# Side-chain swaps in a minibinder against an SCP2 domain protein

The target was a bacterial SCP2 sterol-binding domain-containing protein.

Target sequence: MLLGSNEWWAEAMKIVNSDETYYQLAKNLNKSYTFKVLAEPENGISENIIMGYKIENGKIVDHWEDERPTDFVIAGPYKVWYQILKGKMGPVKAMTMRKLKVKGPLPEMLKYNKATLRWVELLRTIKTEFHGNYE

Starting binder sequence: GLSVAEVLKQVAEMLQNGAGPDEILEYVNTNGGDDFVERIKKLKYNLESLEDELEDILEELGIDEKEVEKIFILIMAIRYLYDLLQQHHHHHHH

This is the structural model for those sequences.
């Protein structure tokens, strides 16, 4: 399943929305997110990839590909997203060390840091196909 | 006032509980010692000089993010507090 495709999101919604651990961590979370995956033309990724989604009460309820206003914008090079999904870099470390640039309310991000860790653990179980030279 | 470590620990906990900037400033103004602002500036500066080396060490050792979560939270709290104090212009007299 290609990263950010409708098929990829269908699997992400199935995995996340059925996970009891994520639900307990995120049941009061009601925020929208934009993952802005920055192009790497040297690695065959010619355009930015927008992965927008909405969490309501700990569930993924919507996703989109257009850039729109969201509560959080998290941006960084394709390589960083690849490393996170392959288990080579942790998401909280990536944000703390500014490998991903976060726009949004920091207190809310810190409140849900364990939910973020679980979210990434779940997404790592998807058989993701990557763009360009990354596979 | 409380020690820098005690204030930072509380601010990190307040941030994790969703506290806003006014609540954090009030706590710091009430409980911070006379040198708190200068200590935060020093901490922020030292963290910036260490960030690349810390990252390299953690990657080399394969340390799991869950094992050092509190350290990452403290780093982000120090950055937040530095930015907040700089924007607010603490009401200490010049």

All structures and changes in binding described here were predicted by computation, and none was checked by measurement.

1. The first variant combined L54M, K66R and F72D, and predicted affinity fell. In the starting binder, Leu54 lay against target Met97, Lys66 formed a salt bridge with target Glu121, and Phe72 rested on target Val92, Lys93, Thr96 and Met97. The variant could not be placed reliably. Putting a carboxylate on that largely nonpolar surface was the likeliest cost, though it was not tested alone.

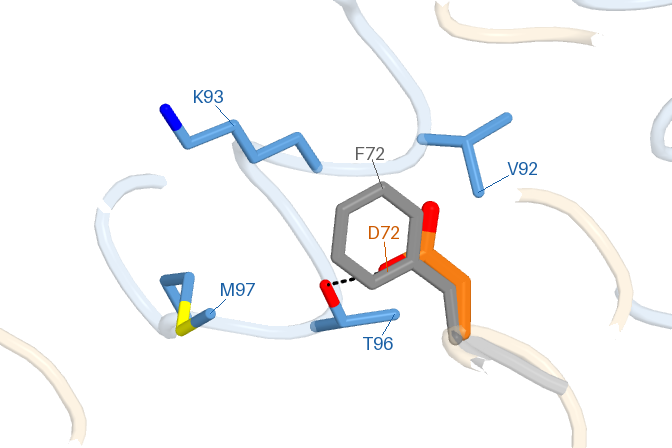
F72D beside target Val92, Lys93, Thr96 and Met97, with the old side chain gray, the new one orange and target residues blue. Throughout, dashed lines are the polar contacts of just the one model drawn; some don't hold up in repeat predictions, and the text doesn't count them.

2. E55Y with E65I was predicted to weaken binding and left the binding mode uncertain. The binder's Glu55 had paired with target Lys99, while Glu65 had hydrogen-bonded to the backbone of target Val92 and Lys93. Neither new side chain was charged, and isoleucine cannot accept hydrogen bonds, so either swap might have been responsible.

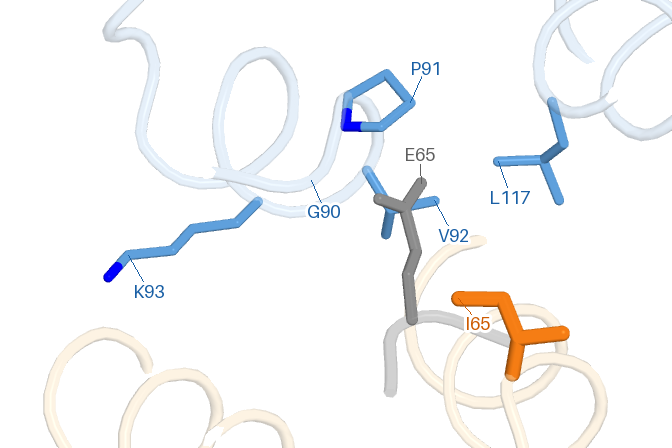
E65I with target Gly90, Pro91, Val92, Lys93 and Leu117.

3. L58E left predicted affinity about the same. Leu58, on binder helix 3, had only grazed target Lys93, and the glutamate formed a salt bridge with it. However, binder Leu54 lost contact with target Met97 and the hydrogen bonds of binder Glu65 shifted, perhaps cancelling any gain. The starting design remained the parent sequence.

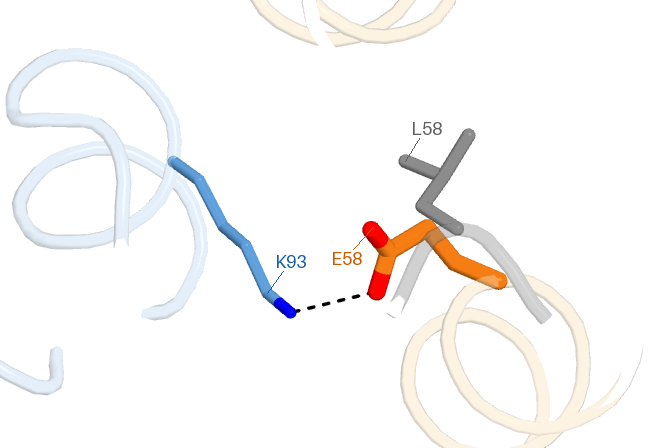
L58E with target Lys93.

4. L15K with E69K gave a poorer predicted binder, with no dependable model of the complex. Leu15, on binder helix 1, had covered target Pro107 and Leu110. Glu69, on helix 4, had hydrogen-bonded to target Asn113 and touched Lys114. Either lysine could have been unfavorable, one by bringing charge to a hydrophobic patch and the other by facing a like charge.

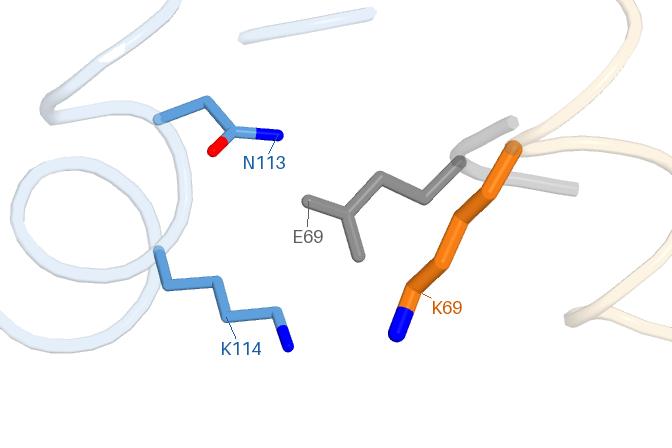
E69K overlaid on the earlier design's pose, with target Asn113 and Lys114.

5. Together, L15I, E55H and R79P were expected to reduce affinity, and no clear docking emerged. The swaps reshaped the side chain facing target Pro107 and Leu110, removed the acidic partner of target Lys99, and replaced an arginine that had hydrogen-bonded to the backbone of target Thr96. Proline also tends to disrupt helices, which made R79P the leading suspect.

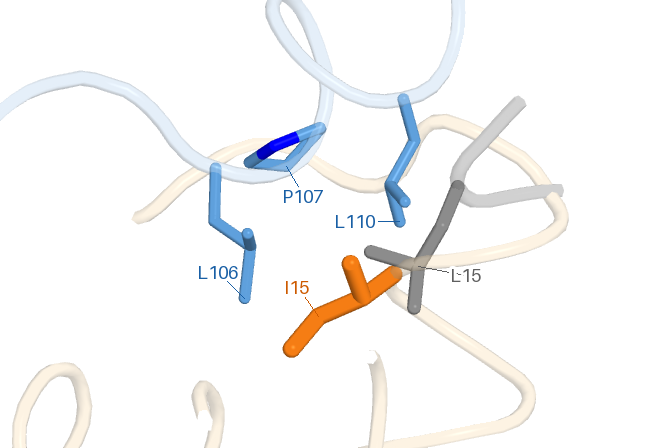
L15I with target Leu106, Pro107 and Leu110.

6. With I75N alone, predicted affinity fell. Ile75, on binder helix 4, had leaned on target Thr96, and the variant had no well-defined placement. Asparagine is similar in size but polar, so the result suggested that this position needed a hydrophobic side chain.

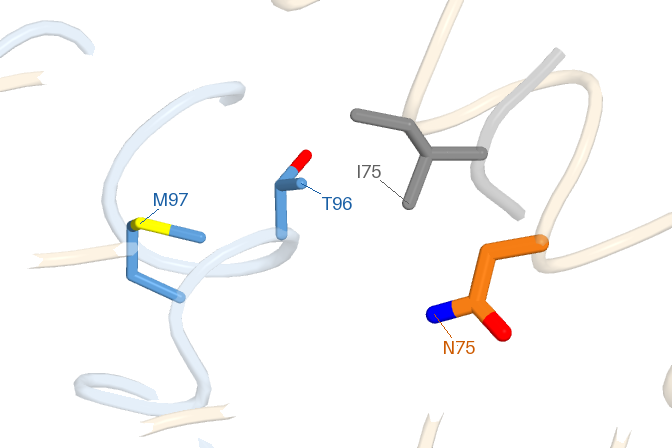
I75N with target Thr96 and Met97.

7. K66E with F72R was predicted to weaken binding, and the complex was again poorly defined. The first swap put an acid where the binder had paired with target Glu121. The second replaced the ring beside target Lys93 and Met97 with a positive charge. Both charges tried at position 72 had thus fared badly, although always alongside a swap at 66.

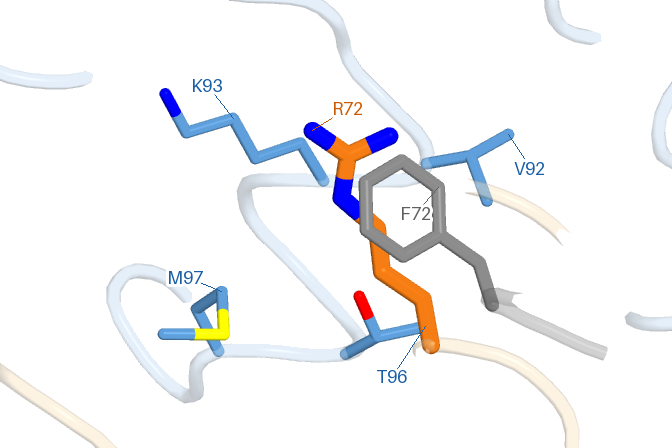
F72R with target Val92, Lys93, Thr96 and Met97.

8. E51L was expected to enhance affinity, and the variant became the parent sequence. Both glutamate and leucine, on binder helix 3, contacted target Met97. Leucine probably suited the nonpolar methionine better and avoided partly burying a charge. The gain came even though binder Glu65 lost contact with target Leu117, and binder Met76 with target Thr96.

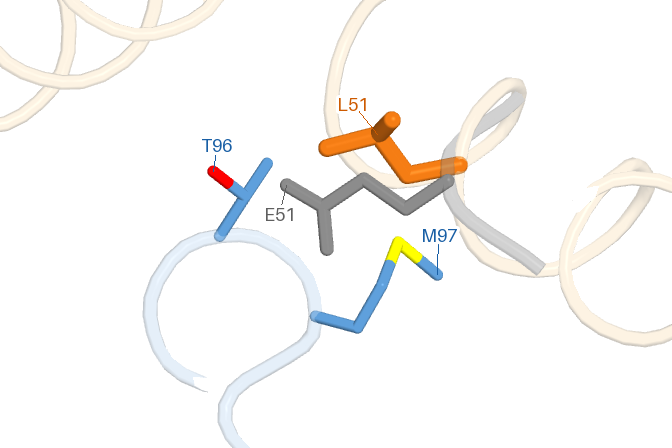
E51L with target Thr96 and Met97.

9. L58F with F72W made no appreciable difference to predicted binding and was not kept. In the parent's model, binder Leu58 touched target Met97 and made a backbone hydrogen bond with Lys93, whereas phenylalanine made no lasting contact. Trp72 lay on target Lys93, Thr96 and Met97 and made a backbone hydrogen bond with Thr96, while binder Glu69 lost its bond to target Asn113. A larger ring appeared to fit, though gains and losses may have offset each other.

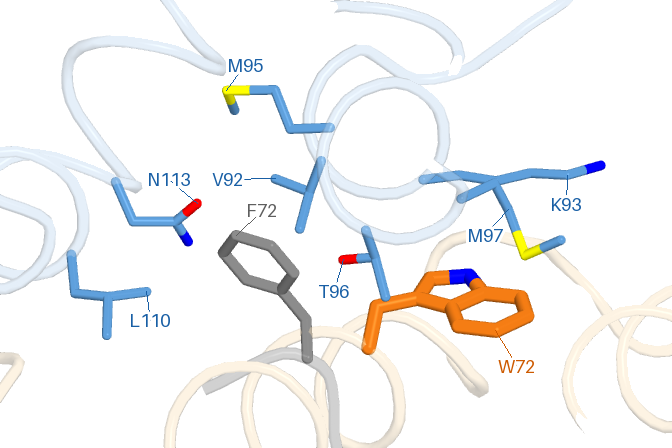
F72W with target Val92, Lys93, Met95, Thr96, Met97, Leu110 and Asn113.

10. When E48Y, E59I and M76L were combined, predicted affinity fell sharply and the binder had no trustworthy position. Its Glu48 and Glu59 had formed salt bridges with Arg98 and Lys99 in a target loop, and Met76 had touched target Leu106 and Leu110. Removing both acids seemed a likelier cause than the conservative swap at 76.

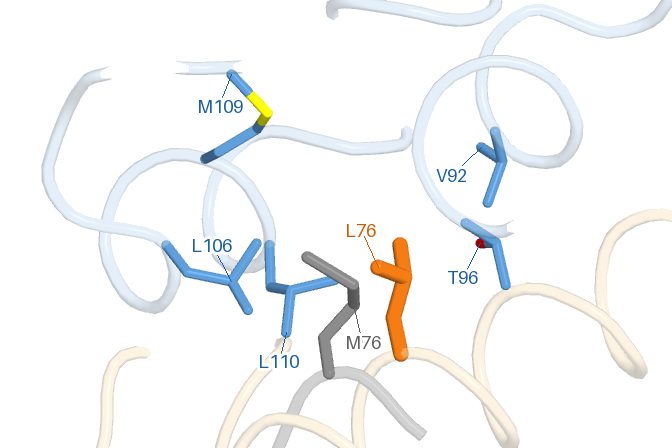
M76L with target Val92, Thr96, Leu106, Met109 and Leu110.

11. Y80W produced a better predicted binder and was carried forward. Tyr80, on binder helix 4, had contacted target Leu106, and tryptophan reached Pro107 as well. The broader ring probably covered this hydrophobic patch more fully. A close approach of like charges, binder Lys44 and target Arg98, also disappeared.

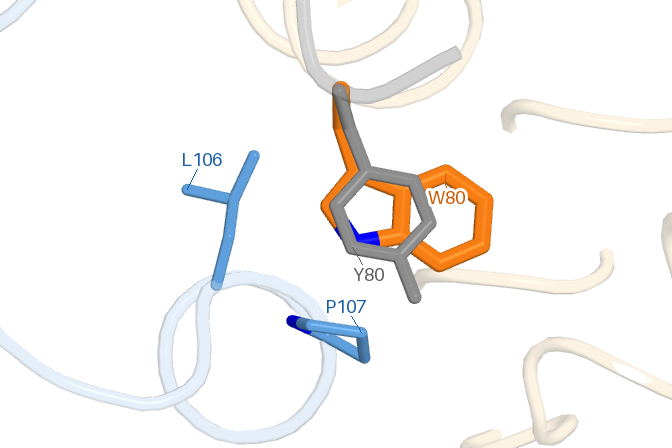
Y80W with target Leu106 and Pro107.

12. L51F with F72Y was predicted to weaken binding greatly. The binder's Leu51 and Phe72 had both rested on target Met97, so enlarging both may have crowded it. The variant gave no reliable structure against which to check that idea.

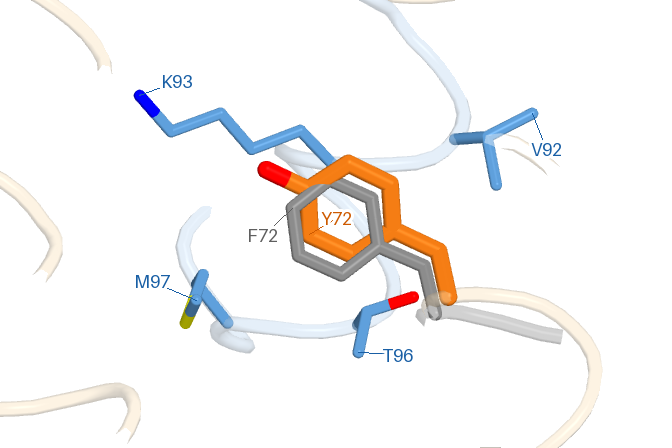
F72Y with target Val92, Lys93, Thr96 and Met97.

13. E69S alone gave a much poorer predicted binder. Glu69 had hydrogen-bonded to target Asn113, whereas the shorter serine kept no steady contact, and binder Glu65 shifted from target Gly90 to Val92. The lost bond did not fully explain so large a drop, since variant 9 had also lacked it. Glutamate's length, charge or greater helix propensity may have mattered too.

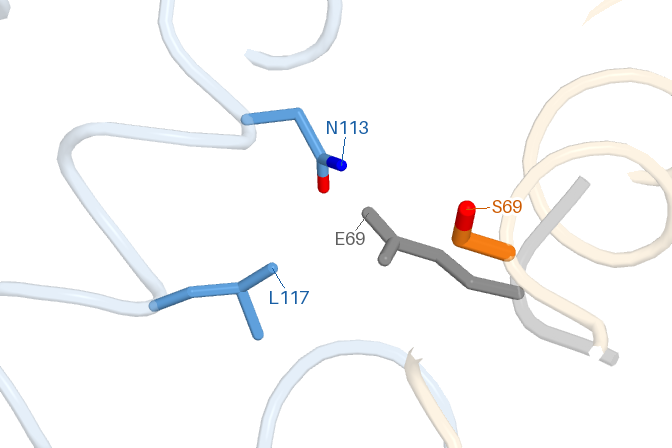
E69S with target Asn113 and Leu117.

14. Predicted affinity rose with F72Y, M76L and A77V, and these helix 4 swaps entered the parent sequence. Tyr72 kept the contacts with target Lys93, Thr96 and Met97, left Val92, and added a backbone hydrogen bond with Thr96. Leu76 touched target Met95 where methionine had touched Leu106, and Val77 brushed target Leu106 and Leu110, which alanine had not steadily reached. No single swap could be credited. Still, F72Y and M76L were tolerated here, suggesting that the losses in variants 10 and 12 had depended on their companion swaps.

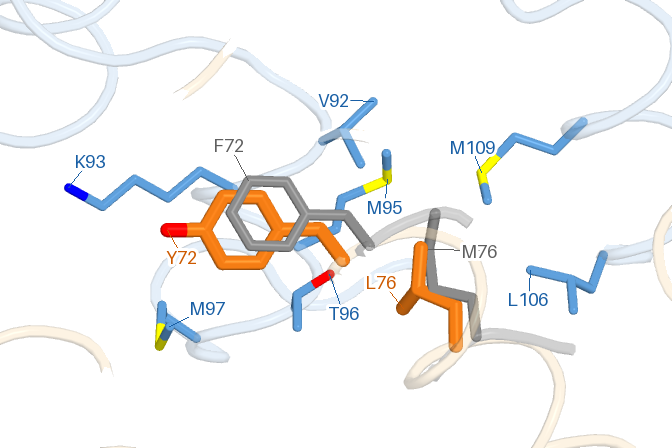
F72Y and M76L with target Val92, Lys93, Met95, Thr96, Met97, Leu106 and Met109.

15. L15M left predicted affinity essentially unchanged and was not retained. Methionine kept leucine's contacts with target Pro107 and Leu110 and added Leu106, while binder Gln16 settled against Leu110. The extra contacts brought no clear benefit, and either nonpolar side chain appeared adequate.

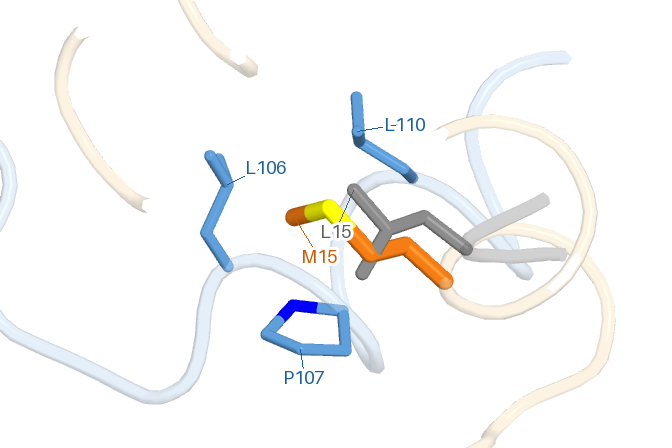
L15M with target Leu106, Pro107 and Leu110.

16. Q16L with A19V was predicted to strengthen binding, and both swaps were kept. Gln16, on binder helix 1, had only skimmed target Leu110 and Lys111, whereas leucine sat against Leu110. Val19, in a loop, lost alanine's faint contact with target Pro107. Elsewhere, binder Leu76 gained target Leu106, and binder Glu55 lost its salt bridge with target Lys99. The leucine pairing was the more plausible source of the gain, but it was not isolated.

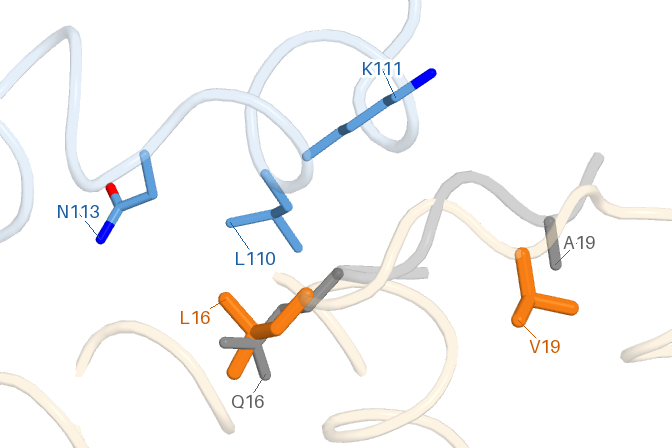
Q16L and A19V with target Leu110, Lys111 and Asn113.

Variant 16 was the best design overall, carrying Q16L, A19V, E51L, F72Y, M76L, A77V and Y80W. It was a far better predicted binder than the starting design, and its interface was modelled with confidence.

Final binder sequence: GLSVAEVLKQVAEMLLNGVGPDEILEYVNTNGGDDFVERIKKLKYNLESLLDELEDILEELGIDEKEVEKIYILILVIRWLYDLLQQHHHHHHH

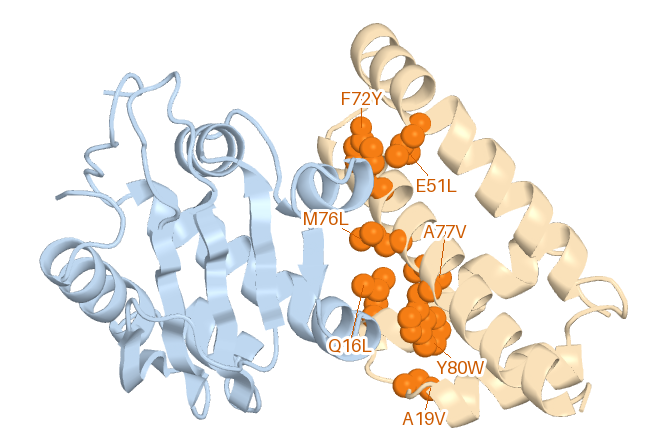
The final complex, with the target pale blue, the binder pale orange and the side chains that differ from the start as orange spheres.

The predictions favored a binder that covered two hydrophobic areas of the target. Around target Thr96 and Met97, they favored leucine at binder position 51, an aromatic ring at 72 and a nonpolar side chain at 75. Around target Leu106, Pro107 and Leu110, they favored leucine or methionine at binder position 15 and tryptophan at 80, with leucines at 16 and 76 supported only in combination with other swaps.

Polar side chains completed the final model. Binder Glu48 paired with target Arg98, binder Glu55 and Glu59 paired with target Lys93, and binder Arg79 hydrogen-bonded to the backbone of target Thr96. Glutamate was strongly preferred to serine at binder position 69, where it finally lay against target Val92 and Leu117.

The clearest things to avoid were a polar side chain at binder position 75 and a short one at 69. Variants with several swaps also argued, less directly, against charge at 15 or 72, phenylalanine at 51, proline at 79 and removal of the acids facing the target's basic residues.